# Side-chain chemistry at a minibinder interface with YgcP

How can a binder cover a greasy patch of protein while accommodating the polar groups around it? This site on YgcP, an uncharacterized protein from Escherichia coli, posed that problem: nonpolar helical side chains lay beside loops bearing charges and exposed backbone. An 89-residue minibinder met the surface with its first and third helices.

Target sequence: MPLLHLLRQNPVIAAVKDNASLQLAIDSECQFISVLYGNICTISNIVKKIKNAGKYAFIHVDLLEGASNKEVVIQFLKLVTEADGIISTKASMLKAARAEGFFCIHRLFIVDSISFHNIDKQVAQSNPDCIEILPGCMPKVLGWVTEKIRQPLIAGGLVCDEEDARNAINAGVVALSTTNTGVWTLAKKLL

Starting binder sequence: SVLRETAFDLKDMGRNAFGIRMEPKELRKLVEAKRDAVLAKETDPAMKKRLRQLFALVLEMFANLAKRLARRRRAAARSGGSGASSARN

Predicted structure:
Amino acid sequence: MPLLHLLRQNPVIAAVKDNASLQLAIDSECQFISVLYGNICTISNIVKKIKNAGKYAFIHVDLLEGASNKEVVIQFLKLVTEADGIISTKASMLKAARAEGFFCIHRLFIVDSISFHNIDKQVAQSNPDCIEILPGCMPKVLGWVTEKIRQPLIAGGLVCDEEDARNAINAGVVALSTTNTGVWTLAKKLL
Amino acid sequence: SVLRETAFDLKDMGRNAFGIRMEPKELRKLVEAKRDAVLAKETDPAMKKRLRQLFALVLEMFANLAKRLARRRRAAARSGGSGASSARN
């Protein structure tokens, strides 16, 4: 619960794909960093850098090189990192993450009517703290999802400028996740 | 706990081994030797079960990572080889 309040107050999540962007995110005003890279041997040090900077770290476990598809990977991550949350497209991984006390973000791609209508089933299986909807630059779709489900929404993917960011906020998301460093400069301006 | 300490040791062992491009078979043997030593010292059956599960996971993940890195190296060698025209005779 407290972490969701902090996310609402700091609605720009800096998503990072390499060490260079990680350092830029650490030096930014963003308080939340999503790690979209690394491997099972390096993830501990990546998260440590984030936590040492006083920031919150999410691990996208589906993108972690070497990681097993098995739920026990989440237990390993709990043992070797101080990460605050787990991002996954897989309900089973999020169930495991919840069991370990992680903040849970269920990442969903809405590409057609079938994926839209399956949201309820997916969310019921994972019981996440937040849902990340991709693409994040389609305010009508974000609006439809807010009407369909009760979980807080994060707009992900293709949030490329201030207009995209404000459109997502106006559509009802609590936060946005982006690799775009220009949007990171909006961390203190969107509220 | 012995579980957390072992997980940290294995993560560090992997990072070092992959950094020096240790042969996957050699790394597997080191992990298995560590497993045998740790299990020989542990007397609690429940902790032994958890440790066995940790070692099995780590052996799988190191094998996965070794395969991923080997594929990346082969792809880079093909690109670098085609780009090094002065090195071809």
């Amino acid at each position: 619960m407290p972490l969701l309040h902090l996310l609402r107050q700091n609605p720009v999540i800096a998503a990072v794909k390499d060490n260079a962007s990680l350092q830029l995110a650490i030096d930014s005003e963003c308080q939340f960093i999503s790690v979209l890279y690394g491997n099972i041997c390096t993830i501990s040090n990546i998260v440590k850098k984030i936590k040492n900077a006083g920031k919150y770290a999410f691990i996208h476990v589906d993108l972690l090189e070497g990681a097993s598809n098995k739920e026990v990977v989440i237990q390993f991550l709990k043992l070797v990192t101080e990460a605050d949350g787990i991002i996954s497209t897989k309900a089973s991984m999020l169930k495991a993450a919840r069991a370990e006390g992680f903040f849970c973000i269920h990442r969903l791609f809405i590409v057609d009517s079938i994926s839209f209508h399956n949201i309820d089933k997916q969310v019921a299986q994972s019981n996440p703290d937040c849902i990340e909807i991709l693409p994040g630059c389609m305010p009508k779709v974000l609006g439809w999802v807010t009407e369909k489900i009760r979980q807080p929404l994060i707009a992900g993917g293709l949030v490329c400028d201030e207009e995209d960011a404000r459109n997502a906020i106006n559509a009802g998301v609590v936060a946005l996740s982006t690799t775009n460093t220009g949007v990171w400069t909006l961390a203190k301006k969107l509220l | 706990s012995v579980l957390r300490e072992t997980a940290f040791d294995l993560k560090d062992m992997g990072r070092n081994a992959f950094g020096i491009r240790m042969e996957p078979k050699e790394l597997r043997k080191l992990v298995e030797a560590k497993r045998d030593a740790v299990l020989a010292k542990e007397t609690d059956p429940a902790m032994k079960k958890r440790l066995r599960q940790l070692f099995a996971l780590v052996l799988e993940m190191f094998a996965n990572l070794a395969k991923r890195l080997a594929r990346r190296r082969r792809a880079a060698a093909r690109s670098g080889g085609s780009g090094a025209s002065s090195a071809r005779n």

All structures and outcomes described here were predicted by computation, and none was measured in an experiment. Each mutant of the binder was compared with the parent sequence, meaning the best design up to that point.

## Leu65 to Gln

Leu65, on binder helix 3, rested against the target's Asn39, Ile40 and Glu65. When it became glutamine, computed binding fell sharply, and the mutant was set aside. No reliable bound structure emerged. Glutamine is close to leucine in size but ends in a polar amide, probably a poor partner for the hydrocarbon of Ile40.

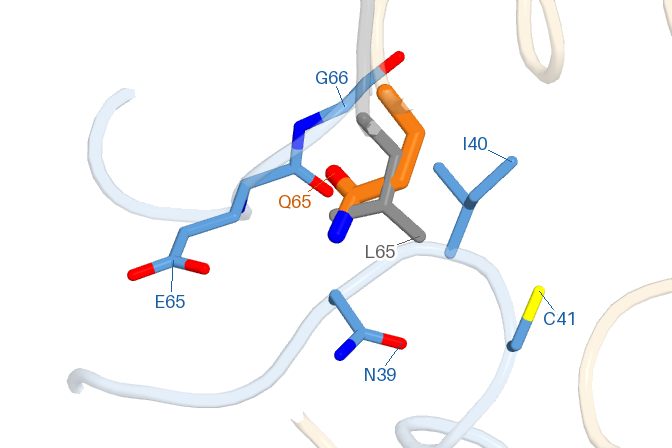
Leu65 to Gln, with the old side chain gray, the new one orange, and target residues including Asn39, Ile40 and Glu65 blue. In every panel, a dashed line is a polar contact in that particular model; only those that persist from model to model count as bonds in the text.

## Gly14 to Ala and Met47 to Gln

Gly14, on binder helix 1, grazed the target's Cys41, while Met47, on helix 3, had no lasting contact with the target. Changing them to alanine and glutamine, respectively, sent computed binding far down, and the parent sequence stood. The mutant could not be placed with confidence. Even a methyl group might crowd Cys41, but the effects of the two mutations could not be separated.

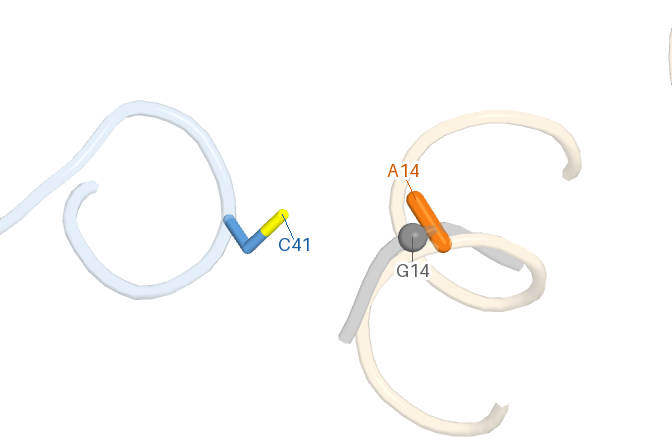
Gly14 to Ala beside the target's Cys41.

## Arg15 to Lys and Arg68 to Ile

The binder's Arg15, which brushed target Cys41 and Asn45, became lysine. Its Arg68, which lay against target Glu65 and formed a salt bridge with it, became isoleucine. Computed binding went up, and both mutations entered the parent sequence.

Lys15 remained a marginal contact. Ile68 still touched Glu65 without the charge pair, and binder Glu60 gained packing against target Lys70. Exposed salt bridges often contribute little because water competes for both charges, which may be why this one was dispensable. Neither mutation could be credited alone.

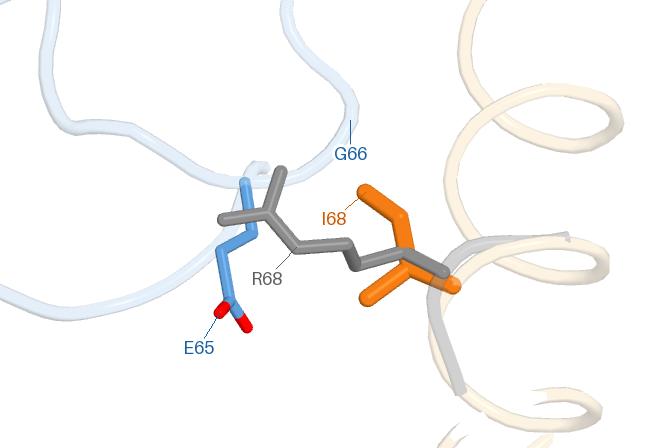
Arg68 to Ile near the target's Glu65 and Gly66.

## Lys15 to Met

Lys15, lightly touching target Cys41 and Asn45 from helix 1, was next replaced by methionine. Computed binding rose, so Met15 was carried forward. It made the same faint contacts, and binder Glu60 lost its packing against target Lys70, so the contacts did not explain the gain. An uncharged chain may simply have been easier to shield from water near Cys41 than lysine or arginine.

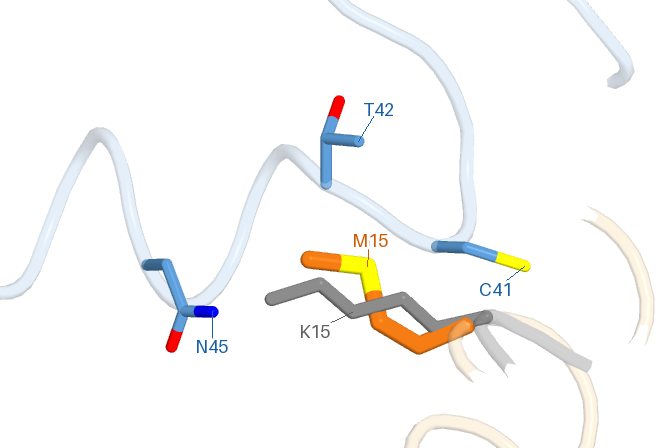
Lys15 to Met with the target's Cys41, Thr42 and Asn45.

## Gly14 to Glu and Ile68 to Val

This mutant put glutamate in place of Gly14, which skimmed target Cys41, and valine in place of Ile68, which leaned on target Glu65. A large drop in computed binding followed, and neither mutation was kept.

The bound arrangement was too uncertain to interpret. Both mutants that added a side chain at position 14 had fared badly, suggesting a shortage of room there, although each carried a second mutation.

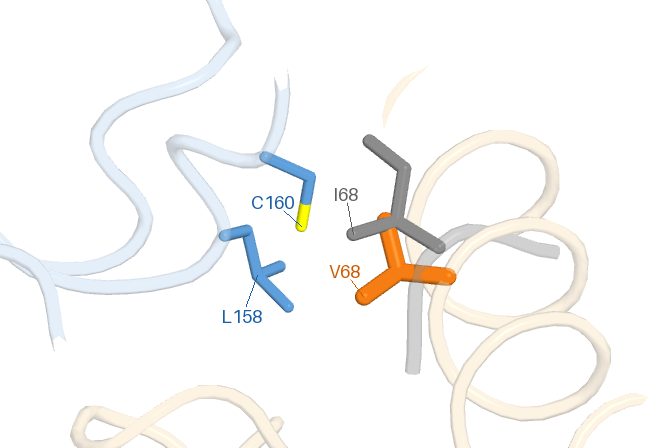
Ile68 to Val, with the parent binder superposed on the mutant's pose and target Leu158 and Cys160 drawn.

## Val58 to Met

Val58, on binder helix 3, touched the target's Phe76. With methionine there, computed binding was essentially unchanged, and valine stayed. Met58 also met Phe76, while the binder's terminal Asn89 picked up a contact with target Tyr37. Either nonpolar side chain seemed adequate beside the aromatic ring.

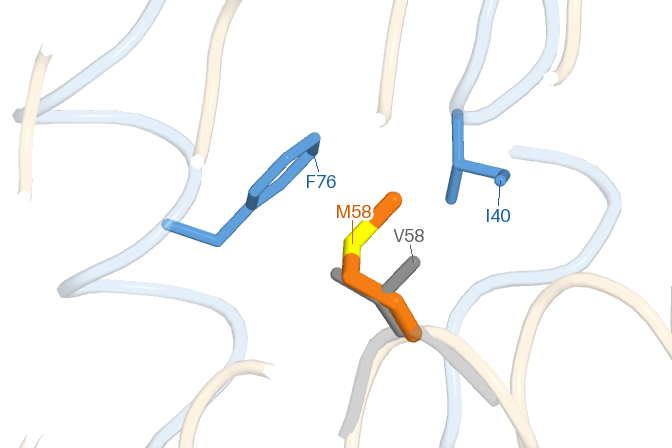
Val58 to Met beside the target's Ile40 and Phe76.

## Lys11 to Ile

On helix 1, Lys11 lay against the target's Cys41 and Ser44. Substituting isoleucine nudged computed binding up, and this mutant became the parent sequence.

Ile11 kept Cys41, left Ser44 and reached target Phe76 and Val80. Binder Leu54 replaced Val58 against Phe76, and a salt bridge from binder Arg4 to target Glu82 disappeared. A branched hydrocarbon plausibly suited this nonpolar patch better than a charged chain, with the losses perhaps keeping the gain small.

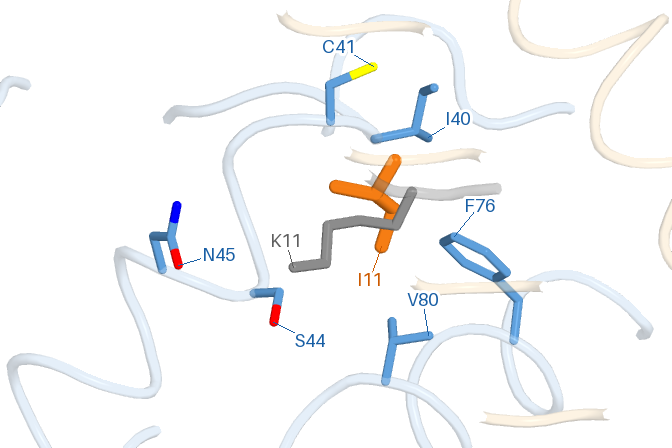
Lys11 to Ile among target residues including Cys41, Ser44, Phe76 and Val80.

## Met47 to Lys

The binder's Met47, with no persistent partner on the target, was changed to lysine. Computed binding held about level, and the parent sequence was retained. Lys47 found no steady partner either, and binder Glu60 stopped packing against target Ser68. This tolerance pointed toward Gly14 to Ala as the cause of the earlier paired loss, though glutamine at position 47 had not been tested alone.

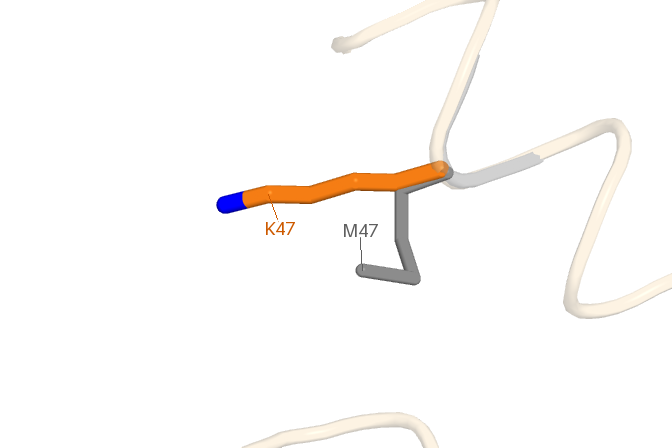
Met47 to Lys, with no target residue near enough to draw.

## Met61 to Phe

From helix 3, Met61 reached the target's Ile40, Gly66, Ala67 and Phe76. Computed binding went down when it became phenylalanine, so methionine remained.

The ring kept those partners and added target Val73. Other contacts appeared, including a hydrogen bond from binder Glu60 to target Ser68, but binder Ala7, Met15 and Leu57 lost their contacts with target Leu79, Thr42 and Val73, respectively. A rigid ring may have shifted both helices where flexible methionine could adapt.

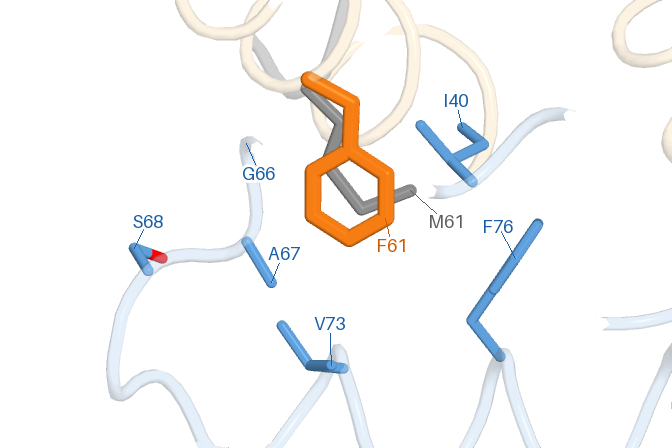
Met61 to Phe amid target residues including Ile40, Gly66, Ala67, Val73 and Phe76.

## Phe8 to Leu

Phe8, on binder helix 1, sat against the target's Val80. Leucine made little difference to computed binding and was not adopted. It preserved the Val80 contact, suggesting that an aromatic ring was unnecessary. Elsewhere, contacts were traded: among other changes, binder Arg88 gained a salt bridge with target Glu65, while binder Arg4 lost its hydrogen bond to the backbone of target Leu79.

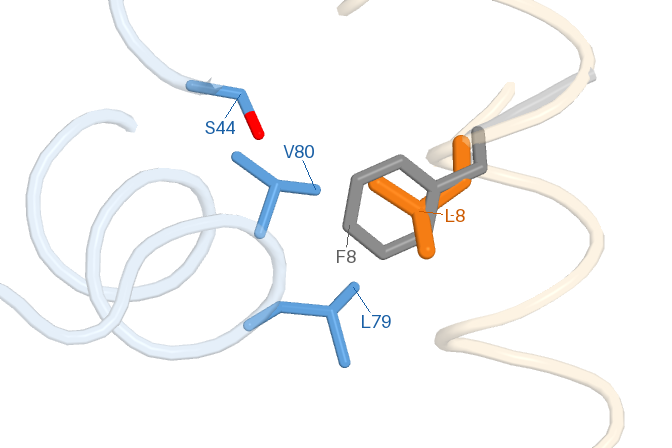
Phe8 to Leu near the target's Ser44, Leu79 and Val80.

## Leu65 to Trp

The binder's Leu65, still nestled against target Asn39, Ile40 and Glu65, was exchanged for tryptophan. This lowered computed binding, and leucine was kept. Trp65 touched Asn39 and Glu65 but no longer Ile40. Together with the glutamine result, this suggested a need for a side chain both nonpolar and compact enough to settle against Ile40.

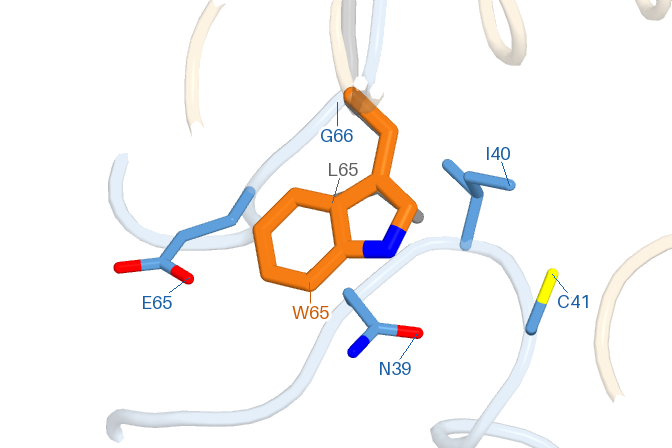
Leu65 to Trp with target residues including Asn39, Ile40 and Glu65.

## Phe8 to His

Phe8, the binder's neighbor to target Val80, was also changed to histidine. Computed binding scarcely moved, leaving the parent sequence in place. His8 maintained the contact, and binder Glu60 switched from packing against target Ser68 to hydrogen bonding with it. Position 8 apparently accepted a more polar ring as well as an aliphatic chain.

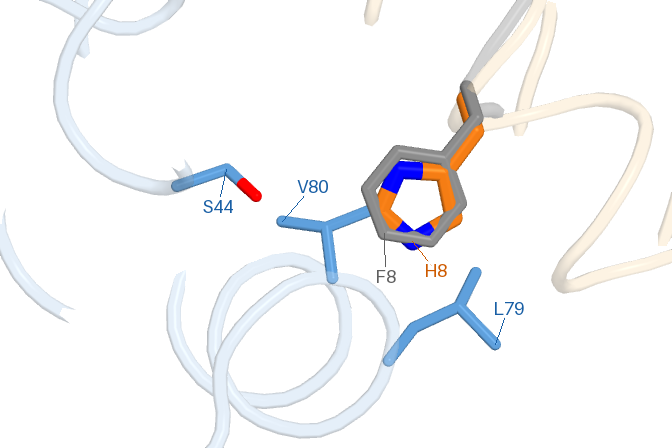
Phe8 to His beside the target's Ser44, Leu79 and Val80.

## Leu3 to Trp

Near the start of binder helix 1, Leu3 contacted the target's Leu79. With tryptophan in its place, computed binding declined, and the mutation was dropped. Trp3 still met Leu79, and binder Arg88 gained packing and a backbone hydrogen bond with target Leu36. These contacts offered no explanation for the decline, although the bulky indole may have fitted less comfortably.

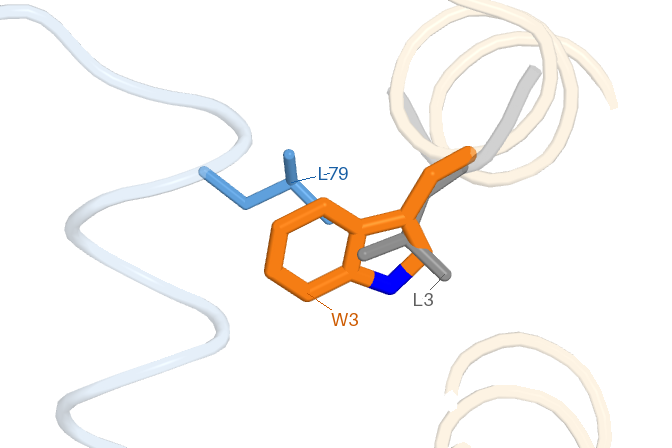
Leu3 to Trp next to the target's Leu79.

## Ala7 to Val and Arg72 to Tyr

Binder Ala7, touching target Leu79, became valine, while binder Arg72, salt-bridged to target Glu65, became tyrosine. Computed binding stayed about the same, and the pair was not carried forward.

Val7 extended its reach to target Phe76 and Val80, and Tyr72 lay against Glu65 and hydrogen bonded to it. Binder Glu60 and Met61 gained interactions with target Ser68, but Arg4, Met15 and Leu54 lost interactions of their own. Gains and losses may have cancelled, or both mutations may have been neutral.

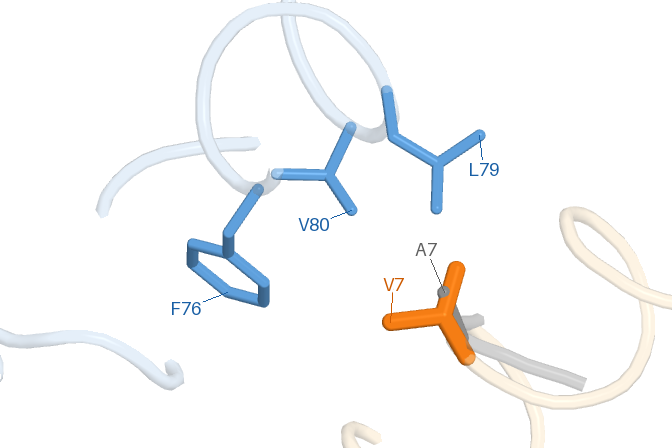
Ala7 to Val facing the target's Phe76, Leu79 and Val80.

## The resulting design and the preferences of the site

The best design differed from the start by Lys11 to Ile, Arg15 to Met and Arg68 to Ile, and its computed binding was far higher.

Final binder sequence: SVLRETAFDLIDMGMNAFGIRMEPKELRKLVEAKRDAVLAKETDPAMKKRLRQLFALVLEMFANLAKILARRRRAAARSGGSGASSARN

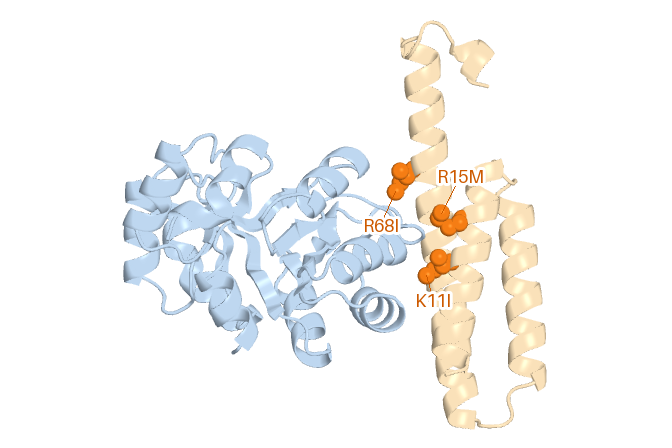
The final complex, with the target pale blue, the binder pale orange, and side chains that differ from the start as orange spheres.

The predictions favored a nonpolar core with polar partners at its edge. On binder helix 1, Leu3, Ala7, Phe8, Ile11, Met15 and Phe18 together covered target Cys41, Phe76, Leu79 and Val80. On helix 3, Leu54, Leu57, Met61, Phe62 and Leu65 spanned the surface around target Phe76 and Ile40. Binder Glu60 and Arg72 paired with target Lys70 and Glu65, while Arg4 and Asn64 hydrogen bonded to the target backbone, though none of these polar residues was mutated alone.

Modelled binding was best with uncharged, nonpolar chains at positions 11 and 15, flexible methionine at 61, and leucine at 3 and 65. Isoleucine served at 68 without a salt bridge, and positions 8, 47 and 58 tolerated the single substitutions tried. The predictions argued against large aromatic rings at 3, 61 and 65, against a polar amide at 65 and, less certainly, against replacing the glycine at 14.